The target was a bacterial DNA-binding transcriptional regulator of the FrmR family. The site lay on a helical part of its surface, where charged and polar side chains were interspersed with glycine, alanine and larger nonpolar residues. The binder was a nanobody.

Target sequence: MSEENIEECPYCSGKHKERDDTEKKDLMNRLKRIEGQVRGVEGMLESGAYCTDILMQVSAITSALNSFNKVLLGNHLKTCVAENIRSGNDEVIDELVGTLQKLMK

Starting nanobody: QWQLVESGGGLVQAGGSLRLSCTASGFTFSKYNMGWYRQTAGNEREWVAIIYNGNNTVYADSVKGRFTISRDNAKNTVYLQMNSLKPEDTAVYYCAADQDVDYDDPDYWGQGTPVTVSS

Here is the predicted structure of the unmutated complex.
Amino acid sequence: MSEENIEECPYCSGKHKERDDTEKKDLMNRLKRIEGQVRGVEGMLESGAYCTDILMQVSAITSALNSFNKVLLGNHLKTCVAENIRSGNDEVIDELVGTLQKLMK
Amino acid sequence: QWQLVESGGGLVQAGGSLRLSCTASGFTFSKYNMGWYRQTAGNEREWVAIIYNGNNTVYADSVKGRFTISRDNAKNTVYLQMNSLKPEDTAVYYCAADQDVDYDDPDYWGQGTPVTVSS
Repeated sequence: MSEENIEECPYCSGKHKERDDTEKKDLMNRLKRIEGQVRGVEGMLESGAYCTDILMQVSAITSALNSFNKVLLGNHLKTCVAENIRSGNDEVIDELVGTLQKLMK
Repeated sequence: QWQLVESGGGLVQAGGSLRLSCTASGFTFSKYNMGWYRQTAGNEREWVAIIYNGNNTVYADSVKGRFTISRDNAKNTVYLQMNSLKPEDTAVYYCAADQDVDYDDPDYWGQGTPVTVSS
């Protein structure tokens, strides 16, 4: 037991994710840039930008969020999911499938 | 066809200032988000600042308050004003342009301009 606070979170149920500083920095920087792009669309609306220019930026925001999700999911599969399967915790697969089904609509 | 050309790099003492410029051609500059990235030897390129076509800006934490990104659409040029420079700002600085869906790989990259900050 290396971190005392992890065991105190009842809703983690062993689902607390330890990310290294490089992964966390990358994910946070992606979110900062996405937030900036959303604020850019606000400025475009205020300045009367042409509709198709706004639609292109919204499309870019959507794709940036999808890219963030791909990175987050990929890291989850390689770390948490892999470790739980090796430890016999197969319920992680059902959880993952349920989550993906909700994302794929 | 497209081109991004950086300039303004060089050697400067710690605490000093530099202004980088990047001039674009071959695409509709005003429709692109423009950014500055930097890379030290042996490391991945890291984001420094972005100015969106709505003219708002975002900065990496390491440069916030010291660096200012700006653009002049009439000159197809983006600038990076770097103040209070530190030795850890030493890097090759790249201009980038991005309109589409892949933030991990901006549409266009410049060739880079080296900046050295000495103690």

Residues are numbered sequentially along each chain, without an antibody numbering scheme. The site comprised target residues from Asp26 to Met44 and from Asp53 to Ala64. Nothing here was measured: the structures and all effects on binding were computed, and are at best plausible estimates. Each mutant was made from the running best, initially the starting nanobody, and compared with it.

V101G, in CDR3, was predicted to be advantageous and became the running best. The starting nanobody could not be placed reliably on the target, whereas the mutant took up a defined position, with Gly101 just grazing the target's Ala60 and Ala64. Since glycine offered so little contact, the gain probably came from removing a branched side chain that did not fit, or from freeing the loop's backbone.

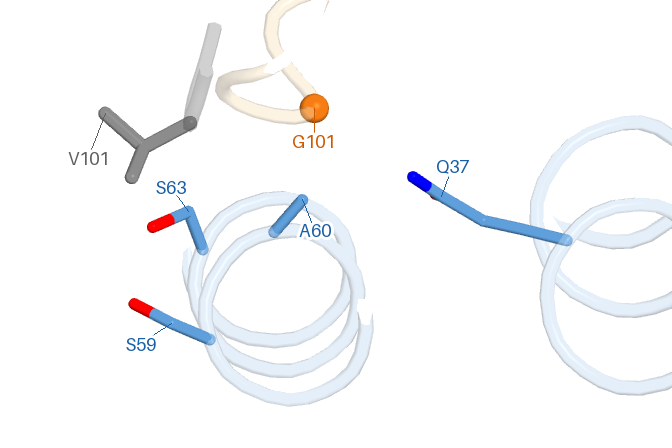
V101G, with the old side chain in gray, the new residue in orange and the target's Gln37, Ser59, Ala60 and Ser63 in blue. The close-ups each come from a single predicted structure, whose polar contacts are dashed; the discussion ignores those that don't recur across predictions.

With Y103F, also in CDR3, the modelled interaction got weaker. Tyr103 had rested against the target's Arg33 and Ala64 and formed hydrogen bonds to Gln37 and the Arg33 backbone. Phenylalanine kept the ring but lacked the hydroxyl, and the mutant had no dependable binding geometry, suggesting that hydrogen bonding helped to seat this residue.

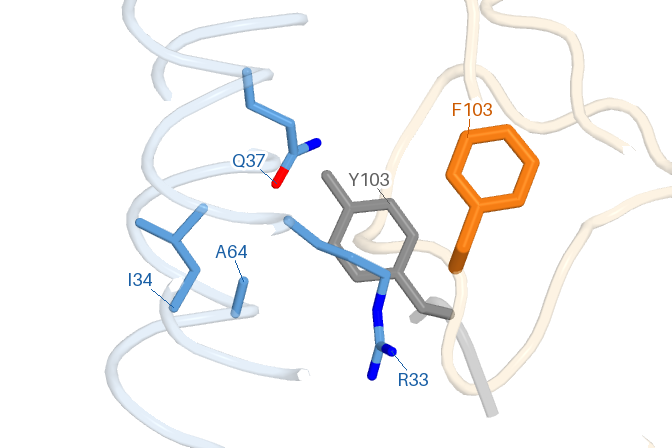
Y103F beside the target's Arg33, Ile34, Gln37 and Ala64.

N33S+Y52P, which paired changes in CDR1 and CDR2, was predicted to be harmful. The binder's Asn33 had made a hydrogen bond to the target's Gln57, while Tyr52 had lain over the target's Gly36 and Gln37 and bonded to its Arg33 backbone. The mutant's placement was uncertain. Serine's shorter reach, the loss of the aromatic ring or proline's rigidity could each have been responsible.

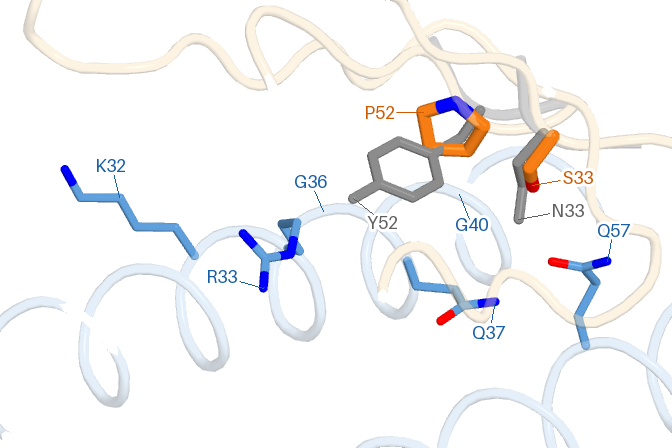
N33S+Y52P laid onto the earlier design's pose, near the target's Arg33, Gly36, Gln37 and Gln57.

The CDR2 mutant Y52Q+N56Q was predicted to be severely damaging. It removed the Tyr52 ring and lengthened the binder's Asn56, which had formed hydrogen bonds to the target backbone at Gly36 and Gly40. Although glutamine can also make such bonds, no convincing complex emerged. This mutant alone could not divide the blame between its changes.

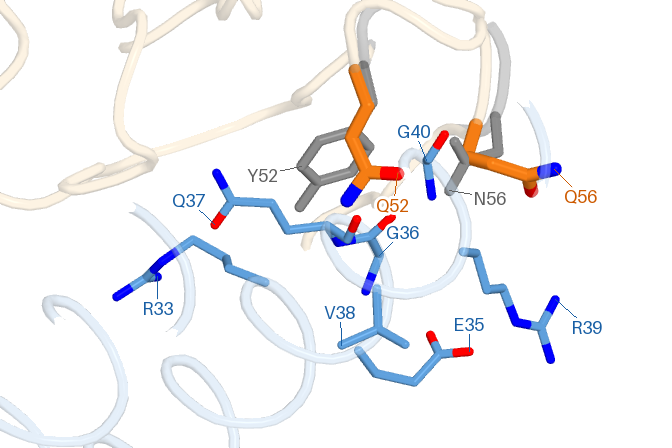
Y52Q+N56Q superimposed on the earlier design's pose, with the target's Arg33, Gly36, Gln37, Arg39 and Gly40.

N33F weakened the modelled interaction. The small CDR1 amide that had bonded to the target's Gln57 gave way to a bulky ring with no hydrogen-bonding group, and the nanobody lost its well-defined position. Crowding, the missing polar contact or both may have contributed.

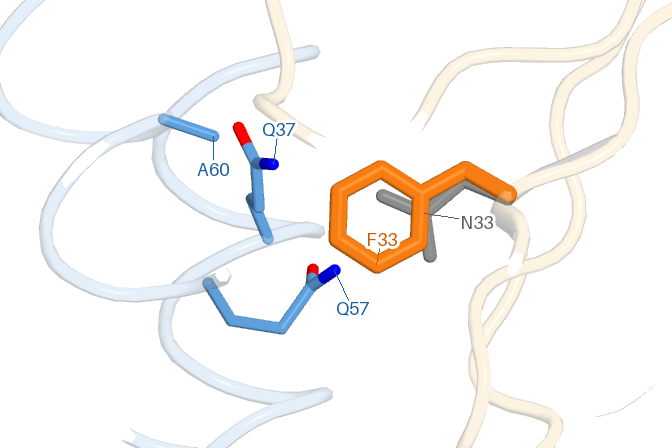
N33F laid onto the earlier design's pose, beside the target's Gln37, Gln57 and Ala60.

G101L was predicted to be harmful. Where glycine had lightly brushed the target's Ala60 and Ala64, leucine might have added nonpolar contact, but the mutant could not be positioned with confidence. Together with the original valine, it suggested that CDR3 passed too close to the helix to accommodate a sizeable side chain.

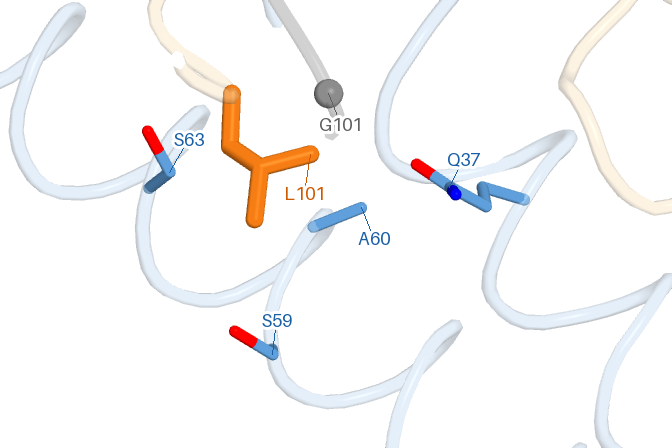
G101L facing the target's Gln37, Ser59, Ala60 and Ser63.

When the same position received an acid, in G101D, the modelled interaction again got weaker. The light contact with the target's alanines gave way to an uncertain arrangement. Aspartate probably shared the problem of bulk, and its charge would have been costly to strip of water against such a surface.

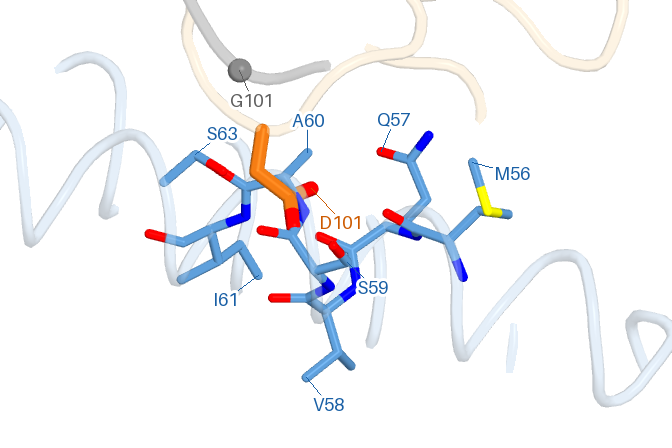
G101D overlaid on the earlier design's pose, with target residues including Gln57, Ser59, Ala60 and Ser63.

Y52Q on its own was predicted to be highly damaging. Without the ring that had covered the target's Gly36 and Gln37, no reliable binding mode remained. A glycine leaves a shallow, exposed patch on a helix, which a flat ring can presumably cover much better than a flexible amide. This change was enough to account for the large loss with Y52Q+N56Q, leaving the effect of N56Q unknown.

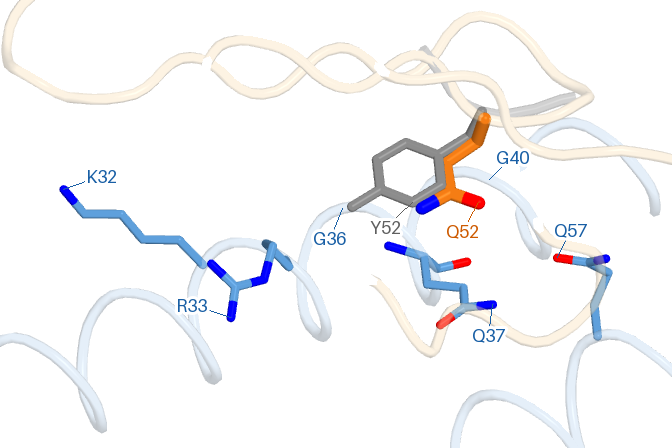
Y52Q laid onto the earlier design's pose, near the target's Arg33, Gly36, Gln37 and Gly40.

Y103R made the modelled interaction far weaker. Tyrosine had supplied both a ring against the target's Arg33 and Ala64 and a hydrogen bond to Gln37, and with arginine the complex became ill defined. A likely reason was that the change removed the ring while bringing a positive charge close to the target's own Arg33.

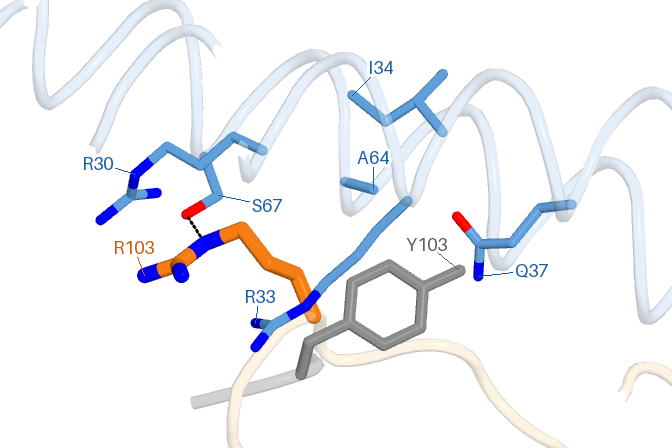
Y103R among the target's Arg30, Arg33, Ile34, Gln37 and Ala64.

G101P was predicted to be very harmful. Glycine's close approach to the target's Ala60 and Ala64 was replaced by no trustworthy arrangement. Proline adds bulk and also restricts the backbone, so its greater cost relative to leucine or aspartate hinted that loop conformation mattered here as well as space.

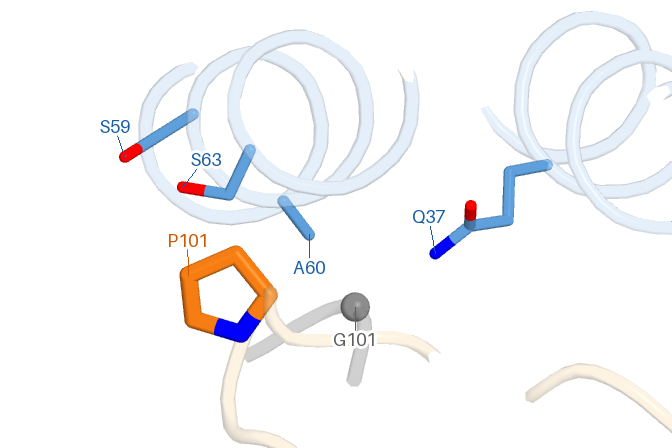
G101P opposite the target's Gln37, Ser59, Ala60 and Ser63.

With N53V, in CDR2, the modelled interaction got stronger, and the change joined V101G in the running best. The binder's Asn53 had only skimmed the target's Met44 and Gln57, whereas valine packed against both. A compact hydrophobic side chain apparently suited the methionine and the aliphatic part of the glutamine better than an amide did.

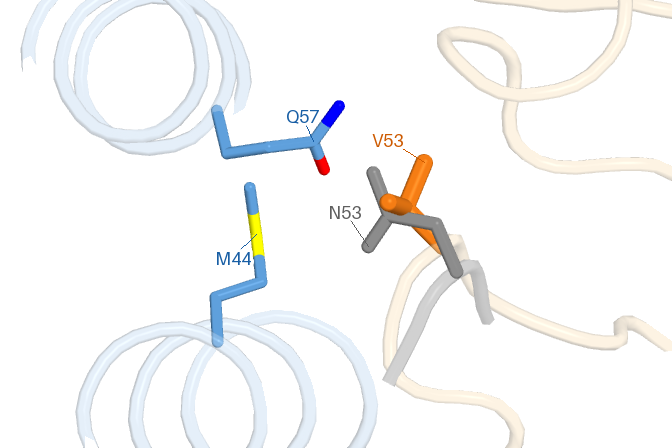
N53V next to the target's Met44 and Gln57.

Y52Q+G54Y was predicted to be strongly damaging. It took the ring off the target's Gly36 and Gln37 and introduced one further along CDR2, where Gly54 had made faint contact with the target's Gly40. The mutant found no secure position. The new tyrosine did not rescue Y52Q, although whether it did harm of its own could not be told.

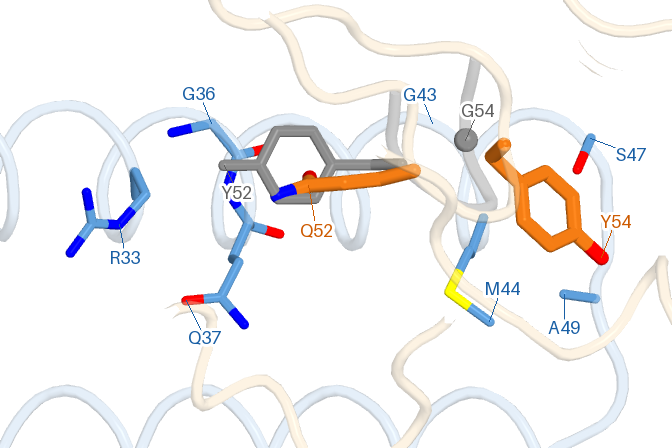
Y52Q+G54Y with the target's Arg33, Gly36, Gln37, Gly43 and Met44.

Q99Y, in CDR3, was predicted to be tolerated but without clear benefit, so the running best kept Gln99. Tyrosine preserved glutamine's packing against the target's Met56 and added a hydrogen bond to the target's Asp53, while its backbone bonded to Gln57. Nearby, the binder's Asp100, Asp102 and Tyr103 gained contact with the target's Met56, Ala64 and Ile34, respectively. However, the binder's Val58 lost its contact with the target's Arg33, and the Asp100 backbone lost its bond to the target's Ser63. The gains and losses may simply have cancelled.

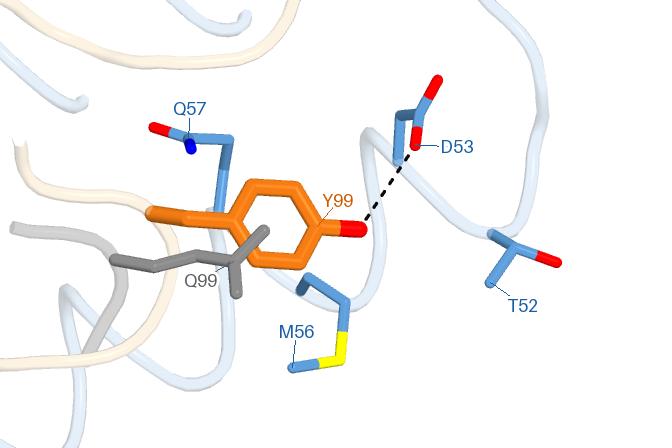
Q99Y beside the target's Thr52, Asp53, Met56 and Gln57.

Y52F was predicted to be highly advantageous and was carried into the running best. Phenylalanine stayed against the target's Gly36 and Gln37 while giving up the hydrogen bond to the Arg33 backbone. In CDR3, Tyr103 gained contact with the target's Ile34, and Asp104 formed a salt bridge with Arg33, though it also approached the like charge of the target's Asp26. Read alongside Y52Q, this suggested that the ring was the useful part of Tyr52. Its hydroxyl may have cost more to bury than its bond repaid, or hindered a closer fit.

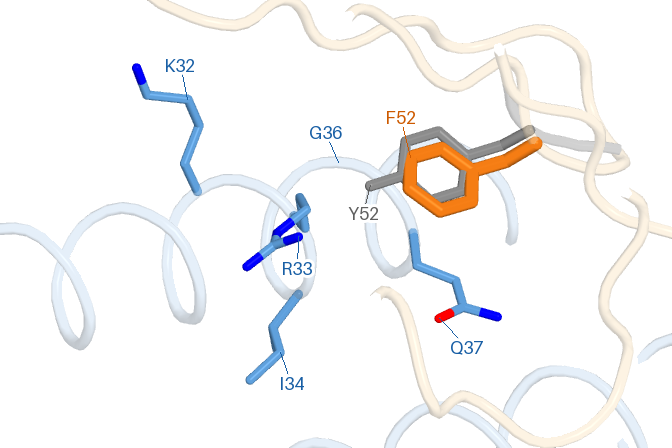
Y52F against the target's Lys32, Arg33, Ile34, Gly36 and Gln37.

N56G+T57I, in CDR2, was predicted to be helpful, and both changes entered the running best. The binder's Asn56 had by then been bonded to the target's Gly36 backbone and resting on Arg39; glycine only brushed these residues and Gly40. The binder's Thr57 had made no steady contact, and isoleucine scarcely reached Gly36. Elsewhere, the binder's Val58 gained packing against the target's Lys32, and Tyr103 lost its bond to the Arg33 backbone. These contacts did not readily explain the gain, and neither change could be credited separately.

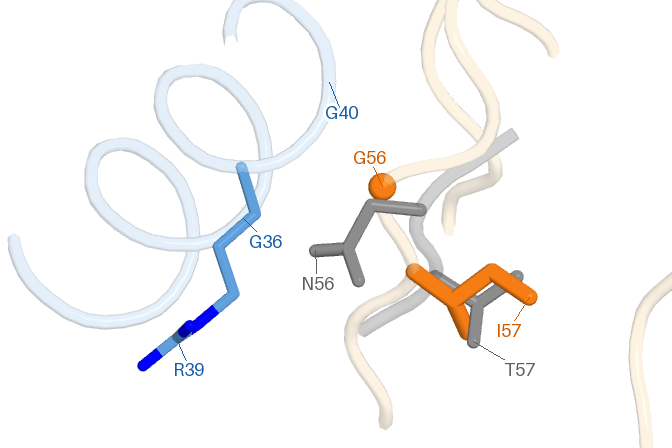
N56G+T57I near the target's Gly36, Arg39 and Gly40.

With G56D+G101F, the modelled interaction got much weaker. Each binder glycine had sat lightly against the target, Gly56 by Gly36, Arg39 and Gly40, and Gly101 by Ala60 and Ala64. With side chains at both points, the nanobody had no clear placement. Harm from phenylalanine would have fitted the other results at position 101, but the share due to aspartate remained unknown.

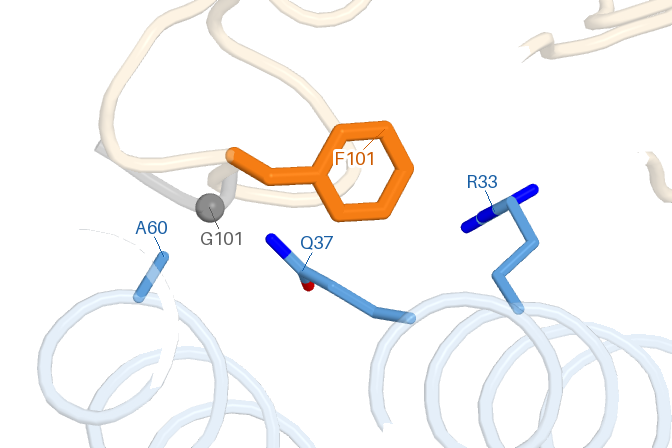
G101F with the target's Arg33, Gln37 and Ala60.

N33G was predicted to be severely harmful. In the running best, the binder's Asn33 made only marginal contact with the target's Gln37 and Gln57, and glycine made no steady contact at all. The larger effect appeared in CDR3, where Tyr103 lost its packing against the target's Arg33 and Ile34 and its hydrogen bond to Gln37. A new salt bridge from Asp104 to the target's Arg30 did not compensate. Asn33 may therefore have supported the neighbouring loop, in a way that neither glycine nor the much larger phenylalanine could.

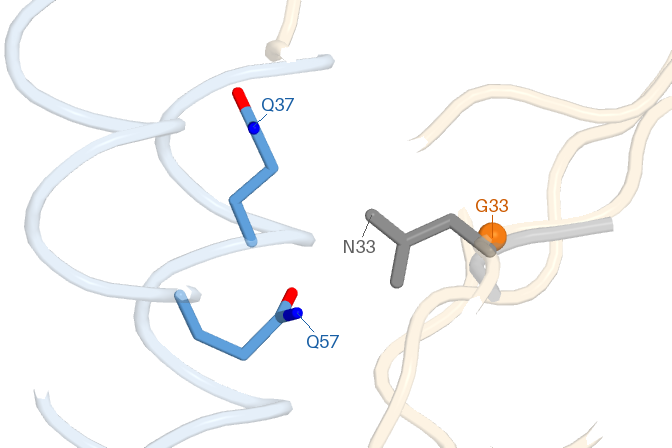
N33G beside the target's Gln37 and Gln57.

The best design overall carried V101G+N53V+Y52F+N56G+T57I. Its modelled interaction was far stronger than that of the starting nanobody, and its interface was predicted with confidence.

Final sequence: QWQLVESGGGLVQAGGSLRLSCTASGFTFSKYNMGWYRQTAGNEREWVAIIFVGNGIVYADSVKGRFTISRDNAKNTVYLQMNSLKPEDTAVYYCAADQDGDYDDPDYWGQGTPVTVSS

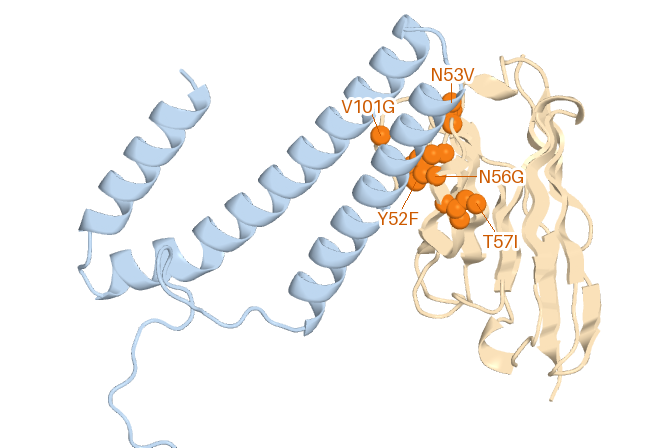
The whole final complex, with the target in pale blue, the binder in pale orange and the side chains that differ from the start as orange spheres.

Several untested binder residues contributed to this modelled interface. Trp47, Ile50 and Val58 gathered around the target's Arg33, with Trp47 also reaching Asn29 and Val58 reaching Lys32. The binder's Lys31, Asp61 and Asp104 formed salt bridges with the target's Asp53, Lys32 and Arg33, respectively.

At the binder positions that were varied, the predictions favored a nonpolar aromatic ring at 52, lying over the target's Gly36 and Gln37, and a compact hydrophobic side chain at 53, against Met44 and Gln57. At 103 they favored tyrosine, which packed among the target's Arg33, Ile34 and Ala64 and bonded to Gln37, so a hydroxyl worth removing from one ring was worth keeping on the other. They also favored glycine at 101, asparagine at 33 despite its light contact, and Gly56 with Ile57 as a pair. The changes to avoid, by the same predictions, were bulk, charge or proline at 101, glutamine in place of the ring at 52, phenylalanine or arginine at 103, and either removing or greatly enlarging the side chain at 33.